A surface built mostly of loops poses a mixed chemical problem: exposed backbone groups need hydrogen-bond partners when water is displaced, while the nonpolar side chains among them need a close-fitting cover. The site on the SMI1/KNR4 family protein of Vibrio nigripulchritudo was such a surface. All structures and binding outcomes described here were predicted by computation, not measured.

Target sequence: MLGDAQVDSLHDVINVYRCYHEPTPIPVGRPTSDQIRSLEAQLNVRFHPDYVTFLRSASDVVFGSLSPVTATLPNAHTHIVSVCRRAWQDGGVPQTLIPICHDNGDFYCVNPEGEVVYWSHQTHDLTDEKWHCIAQWIQCVLIDEELDQHVC

Starting minibinder, 89 residues: SKKRKKTKVKLRIYYYSTQVAKNNEKALIKVKDDLKKKLDKILKDKDLKLKDDDVLEMLEDMKEVFKNFEKTKDMADKLEKVIKFVEKQ

Predicted structure:
């Protein structure tokens, strides 16, 4: 069982997250390493290693109300290129922050240290919300908050 | 809220399949039949509030995909009705 503050392994949290996956009639593909490098070149960024792991192992999961970035659906509004360009060009998000999930005009973003921060379109700035790493963000936001809402 | 979340997840399931199949009319026809049932339920449920940017963007993107094929254009028309219904909420 994964506790909020005790999660140290991104792969372990992703495995738990995948247990909640809702199958799609036509499955979404996972990106290859070459596709990840192509995305880095296209966006002129370098992904944190945890972000690469997320894209490779979790970006195809369907669970809960949030829609994290996808990596293999090039015209989708959830596609990483679409989300990044919307965040950077339209939302004013600094390019040092790489969106991982759009949320009704706001963005969860990964900073260069691998932490997750939250950008508010209403204030055009970061909020005080911060997750130590992508694993903590997946556990707290994508899993725990969603399951708590199902209980209530 | 629980019904809202379940409905949003179901829309995302069909949205992702539609995007995977966007150039494949036969695959889109199969997705269309199941999607139609879910959209009809949305139109009948006056208490279900689905309005958010993500939902509207998924509906618009699906509409554009189904619009491209003669045998799926009727789904684009239905998606337009659902978009207007959600926008009014």
């Amino acid at each position: 069982m994964l506790g909020d503050a005790q999660v140290d392994s991104l792969h372990d949290v992703i495995n738990v997250y995948r247990c909640y996956h809702e199958p799609t009639p036509i499955p979404v593909g996972r990106p290859t390493s070459d596709q990840i490098r192509s995305l880095e070149a296209q966006l002129n960024v370098r992904f944190h290693p945890d972000y690469v792991t997320f894209l490779r192992s979790a970006s195809d999961v369907v669970f809960g109300s949030l829609s994290p970035v996808t990596a293999t659906l090039p015209n989708a509004h959830t596609h990483i290129v679409s989300v990044c360009r919307r965040a950077w060009q339209d939302g004013g998000v600094p390019q040092t922050l790489i969106p991982i999930c759009h949320d009704n005009g706001d963005f969860y973003c990964v900073n260069p240290e691998g932490e997750v921060v939250y950008w508010s379109h209403q204030t055009h700035d970061l909020t005080d919300e911060k997750w130590h790493c992508i694993a903590q963000w997946i556990q707290c936001v994508l899993i725990d908050e969603e399951l708590d809402q199902h209980v209530c | 809220s629980k019904k809202r979340k379940k409905t949003k997840v179901k829309l995302r399931i069909y949205y992702y399949s539609t995007q995977v199949a966007k150039n494949n009319e036969k695959a889109l026809i199969k997705v269309k039949d199941d999607l139609k049932k879910k959209l009809d339920k949305i139109l009948k449920d006056k208490d279900l509030k689905l309005k958010d940017d993500d939902v509207l963007e998924m509906l618009e993107d699906m509409k554009e995909v189904f619009k491209n094929f003669e045998k799926t254009k009727d789904m684009a028309d239905k998606l337009e009705k659902v978009i207007k219904f959600v926008e009014k909420q």

The binder laid its first helix across the target's loops, with its third helix near target H77, R86 and N104. Each step altered the best design so far, the incumbent, and was judged against it. Only favored substitutions were carried forward.

The first step, Y16→F in helix 1, was strongly disfavored by the calculation. Phenylalanine rested on target V28, V62, T70 and L73 just as tyrosine had, so these contacts did not explain the result. Removing the hydroxyl may have subtly reseated the helix, since binder R12 lost hold of target S67.

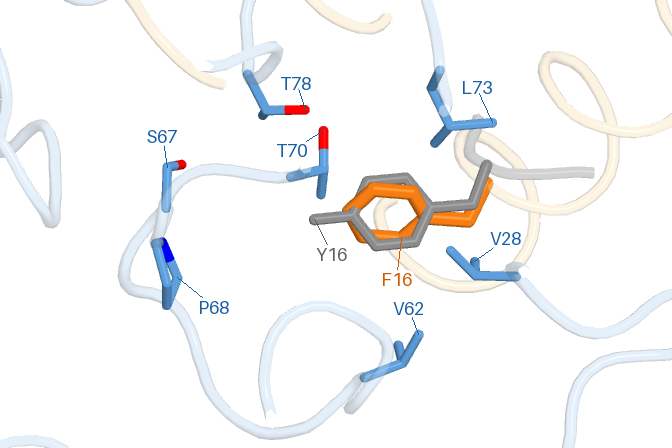
Y16→F, with the old side chain gray, the new one orange, and target residues including V28, V62, T70 and L73 blue. Each close-up shows one of several predicted models, with close polar atoms joined by dashes; the text goes by what most predictions agree on, which may be fewer bonds.

Pairing R12→Q in helix 1 with V31→I in helix 2 was also heavily disfavored. Arginine had hydrogen-bonded to target S67 and the backbone of F63, G64 and L66, whereas valine had only grazed target I26. The variant could not be placed reliably. Glutamine's shorter reach and fewer donors were a plausible cause, though neither substitution was tested alone.

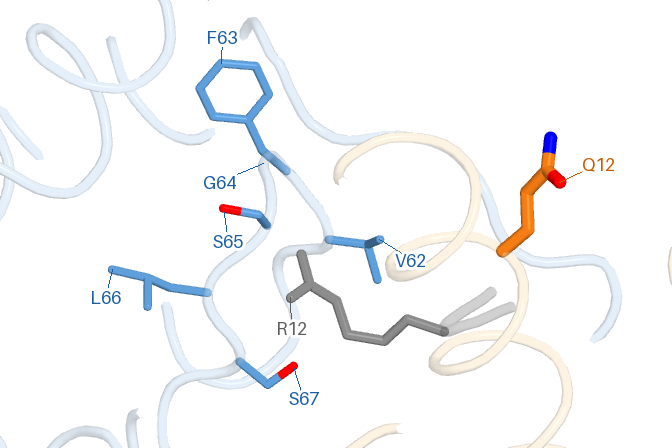
R12→Q near target V62 through S67, with the variant superimposed on the earlier pose.

The calculation strongly disfavored R12→E combined with E57→L in helix 3. The binder adopted a different pose, in which the new glutamate found no lasting partner. Leucine still touched target H77 but could not keep the salt bridge to target R86. Either lost interaction could have mattered.

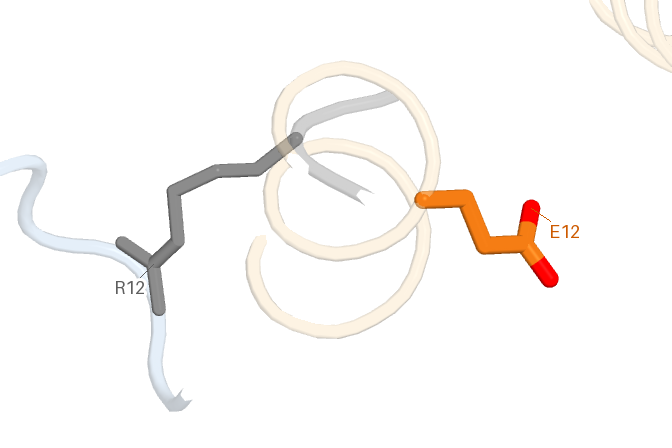
R12→E, with the old binder superimposed on the new pose and no target residue near enough to draw.

Next came Y15→W in helix 1 and D53→L in helix 3, disfavored by a wide margin. Tryptophan spread onto target L73 and T78 but surrendered tyrosine's hydrogen bonds to target H77. Leucine preserved the bond from the binder's backbone to target N104. Other helix 1 contacts fell away, suggesting that added bulk had disturbed the fit.

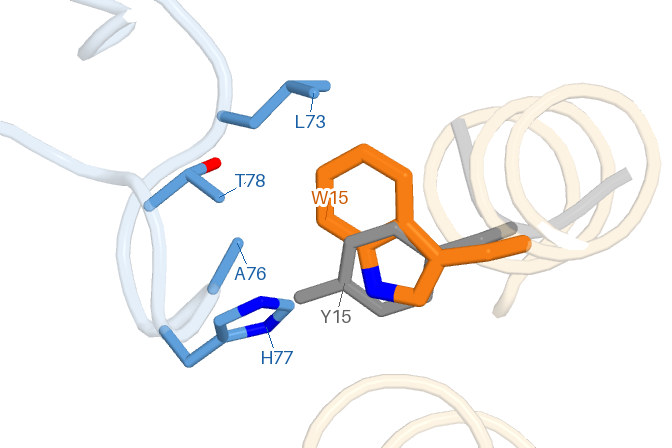
Y15→W beside target L73, A76, H77 and T78.

I13→Q, in helix 1, was favored by the calculation and gave a new incumbent. Like isoleucine, glutamine lay against target E22 and T24, but its amide also hydrogen-bonded to the backbone of target P23. The gain probably came from satisfying a polar loop group without sacrificing the existing packing.

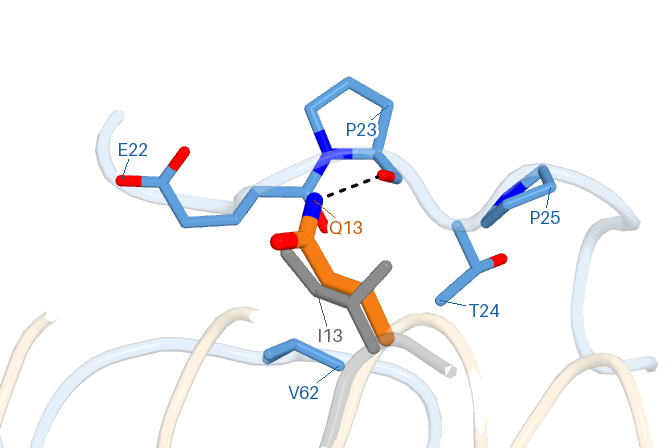
I13→Q beside target E22, P23, T24 and P25.

On this background, K8→S in helix 1 with V31→R was strongly disfavored. Lysine had reached the backbone of target S65, while the short serine made no persistent contact. Arginine kept valine's contact with target I26 and added a hydrogen bond to the backbone of target P25. Trading one anchor for another apparently did not pay, though the two effects were not separated.

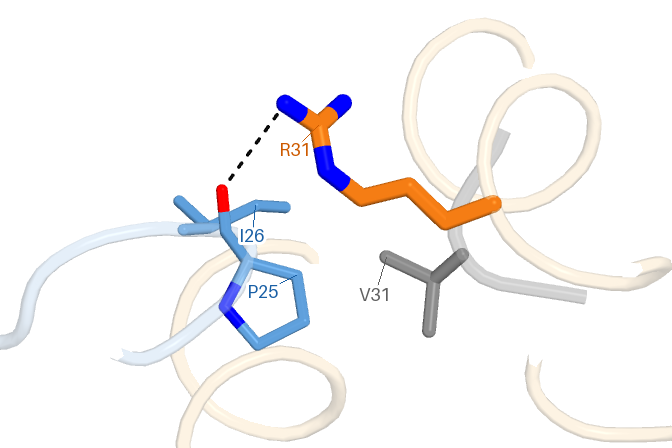
V31→R beside target P25 and I26.

Two helix 1 substitutions, K2→Q and Y16→Q, were together sharply disfavored. Binder position 2 had no stable contact before or after. Tyrosine had spanned target T24, V28, V62, T70 and L73, of which glutamine retained only V28. The likely cost was uncovering a largely nonpolar patch suited to a broad ring.

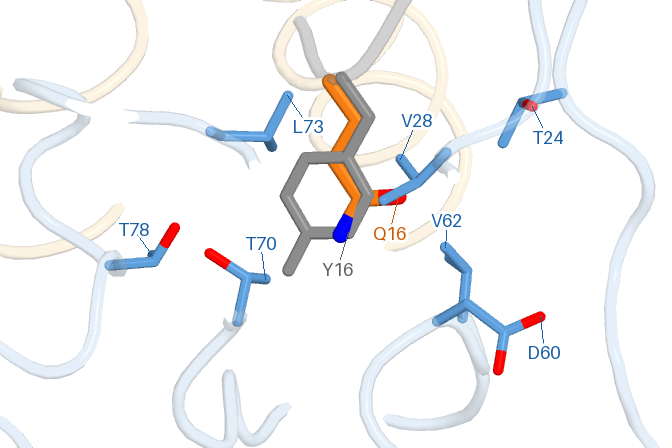
Y16→Q among target T24, V28, V62, T70 and L73.

The calculation disfavored Q13→F together with Y16→F. Binder F13 stayed against target E22 and T24 but could not hydrogen-bond to P23, and binder F16 lost touch with target T24. New bonds from binder K5 to the backbone of target E145 and E146 may have partly offset the removal of both polar groups.

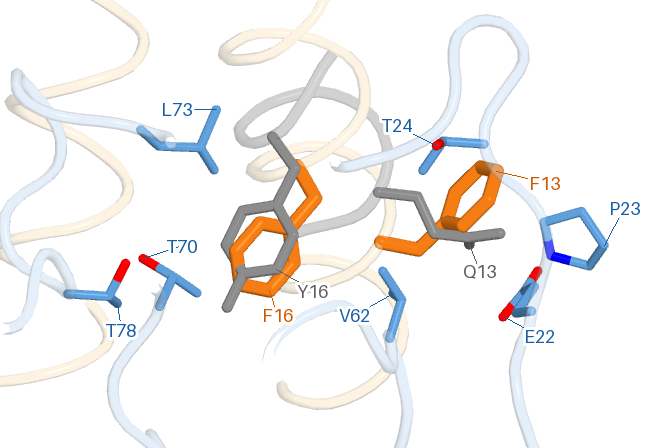
Q13→F and Y16→F near target E22, P23, T24, V62 and L73.

Y15→F was neither favored nor disfavored, so the incumbent stood. The ring lost its hydrogen bonds to target H77 but nestled against target A76, H77 and T78, while binder D61 gained a bond to that histidine. This hydroxyl therefore seemed dispensable, and its loss alone was unlikely to explain the earlier result with tryptophan.

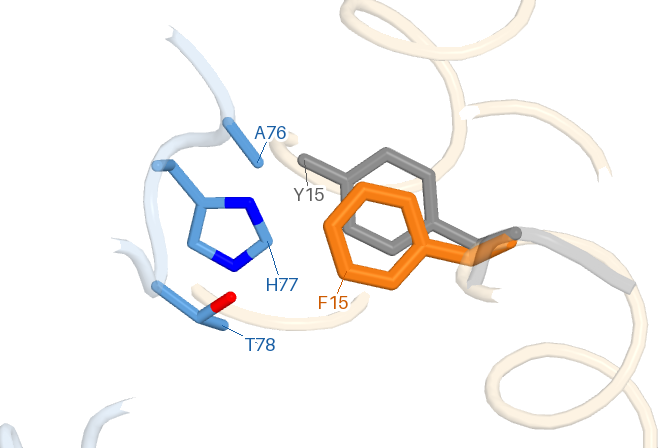
Y15→F beside target A76, H77 and T78.

The calculation was likewise indifferent to E57→D, which was not retained. Although shorter by a methylene group, aspartate kept both the contact with target H77 and the salt bridge to target R86. The carboxylate apparently served equally well at either length.

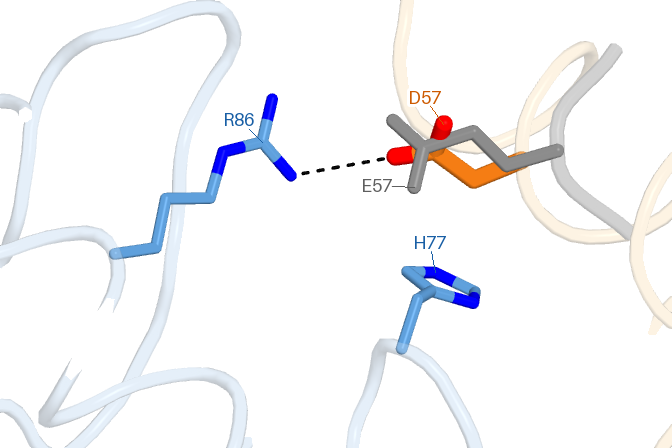
E57→D beside target H77 and R86.

Y16→R proved strongly disfavored. No dependable binding geometry emerged, so the new contacts were unknown. A flexible, charged side chain was presumably a poor replacement for a ring lying on target V28, V62 and L73, since burying a charge against hydrocarbon carries a large desolvation cost.

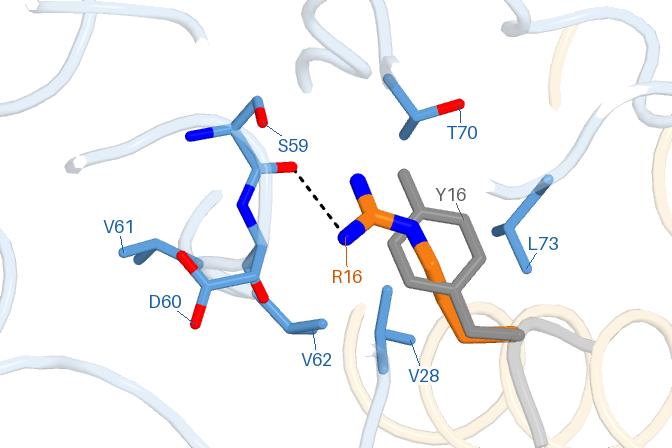
Y16→R near target V28, D60, V62, T70 and L73.

The step combining S17→F and Q19→A, both in helix 1, was heavily disfavored and left the pose uncertain. Serine had fitted against target P25 and I26, bonding to the latter's backbone, and glutamine had covered target L73 and A76. Crowding at the first position, lost coverage at the second, or both could have been responsible.

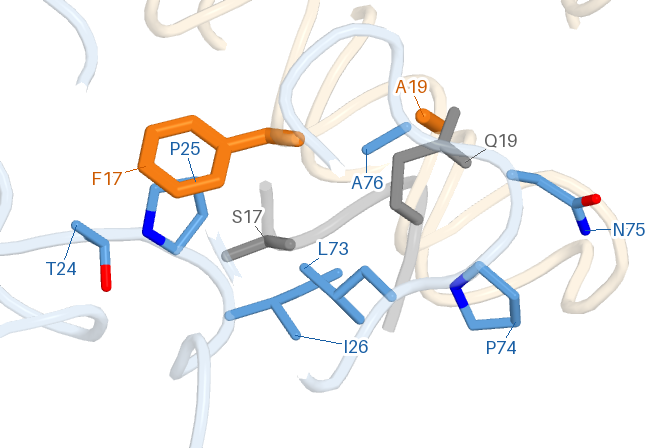
S17→F and Q19→A near target P25, I26, L73 and A76.

With Q13→Y, the design was strongly disfavored. The ring lay along target P23, T24 and P25, abandoning target E22 and the backbone bond to P23, while neighboring binder Y14 lost its contact with target P25. Isoleucine, phenylalanine and tyrosine had now all lacked glutamine's hydrogen bond, supporting the inference that it was useful.

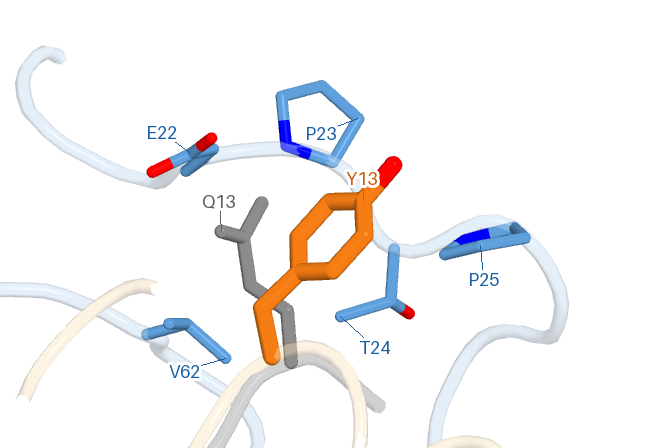
Q13→Y beside target E22, P23, T24 and P25.

The calculation sharply disfavored the helix 1 pair Y16→I and A21→M. Alanine had merely brushed target I26, whereas tyrosine had made extensive contact, and the variant had no trustworthy placement. Branched isoleucine may have been unable to mimic a flat ring despite being hydrophobic, although the larger methionine could also have interfered.

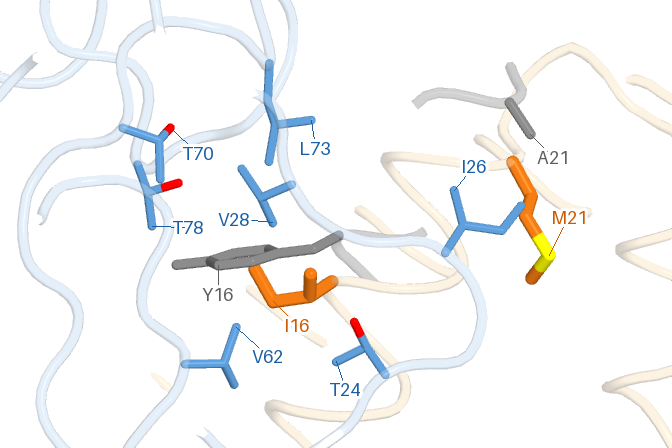
Y16→I and A21→M near target I26, V28, V62 and L73.

V9→K with R12→Y, again in helix 1, was disfavored by a wide margin. Lysine gave up valine's contact with target E22 and formed a salt bridge to target E146. Tyrosine leaned on target S65 and S67 but reproduced none of arginine's hydrogen bonds, and binder K8 and Q13 lost theirs too. The new ion pair seemed unable to compensate for a dismantled network.

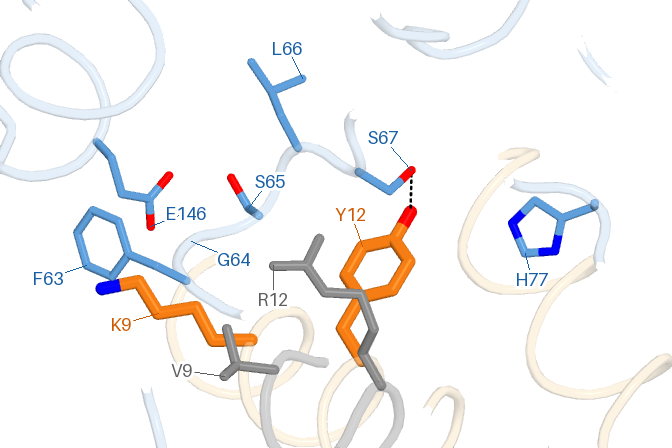
V9→K and R12→Y near target F63 through S67 and E146.

Y14→W, in helix 1, was disfavored by the calculation. Both rings rested on target P25, a common arrangement between aromatics and proline. Nothing else changed in the contacts, which left the outcome unexplained.

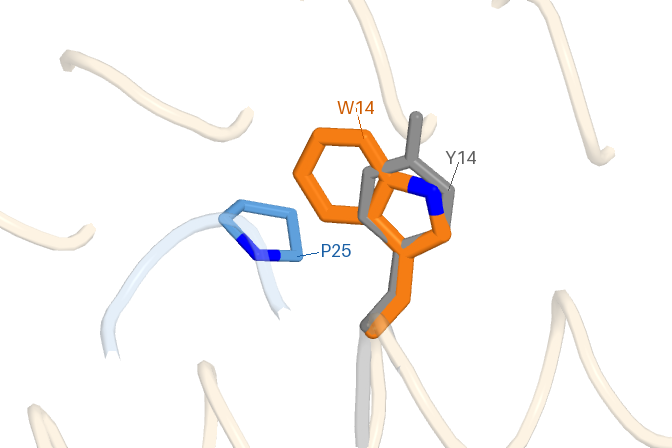
Y14→W beside target P25.

Introducing R12→D alongside A27→E in helix 2 was strongly disfavored. Aspartate still touched target V62 and bonded to S67, but the bonds to the loop backbone vanished, as expected of a carboxylate that cannot donate to carbonyl oxygens. Glutamate settled against target I26, which alanine had scarcely reached. The pose shifted and binder K8 and V9 lost contacts, plausibly because arginine no longer held the helix in register.

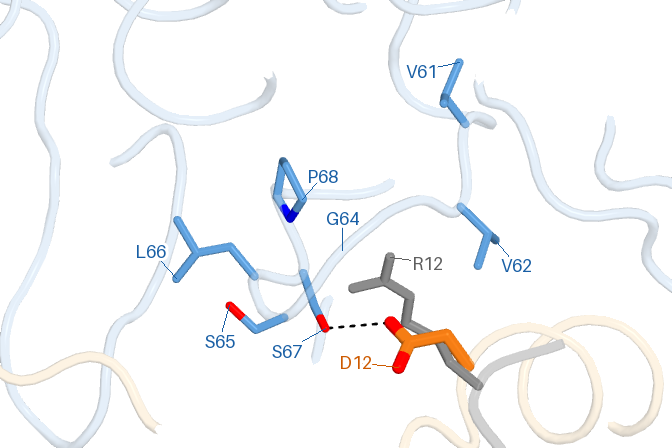
R12→D near target V62, G64, S65, L66 and S67.

Q19→M in helix 1 with K22→E in the following loop was favored by the calculation, and both entered the incumbent. Methionine kept glutamine's contacts with target L73 and A76 and added N75. Binder K22 had bonded to the backbone of target P74, whereas binder E22 touched and hydrogen-bonded to target N75. Binder V20 also reached target L73. Better nonpolar coverage and the new polar partner may both have helped, but neither could be credited separately.

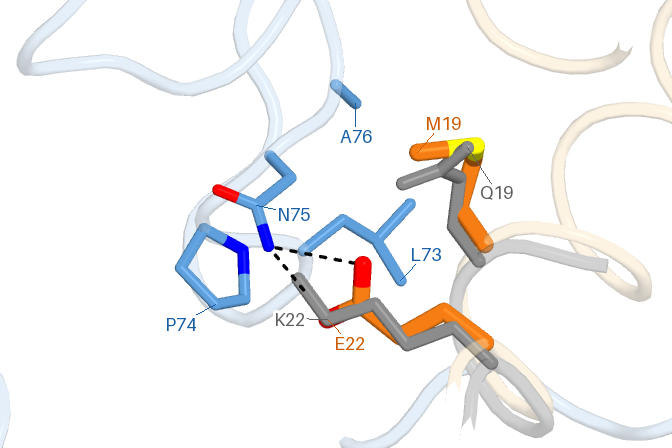
Q19→M and K22→E beside target L73, P74, N75 and A76.

The best design overall thus carried I13→Q, Q19→M and K22→E. The calculation strongly favored it over the start and predicted its interface with confidence.

Final sequence: SKKRKKTKVKLRQYYYSTMVAENNEKALIKVKDDLKKKLDKILKDKDLKLKDDDVLEMLEDMKEVFKNFEKTKDMADKLEKVIKFVEKQ

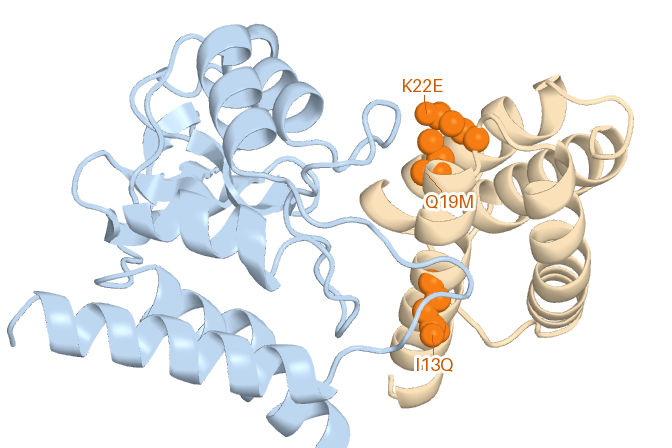
The whole final complex, with the target pale blue, the binder pale orange, and the side chains changed by I13→Q, Q19→M and K22→E as orange spheres.

Taken together, the predictions favored a binder whose first helix carried two apparent anchors: arginine at position 12, a long hydrogen-bond donor for the target loop from F63 to S67, and tyrosine at 16 for the patch around target V28, V62 and L73. They preferred an amide at binder position 13 to reach the backbone of target P23, and methionine at 19 paired with glutamate at 22 beside target N75. Binder position 15 accepted tyrosine or phenylalanine against target H77, and position 57 accepted either acidic side chain opposite target R86.

The changes to avoid, by these predictions, were any tested replacement of binder Y16, even phenylalanine, aromatic rings at 13, and tryptophan at 14. Every design lacking binder R12 was strongly disfavored, as were those that shortened K8 or enlarged Y15 or S17, although each of these carried a second substitution. Broadly, the predictions favored adding contact while preserving the hydrogen bonds to the target's loop backbone.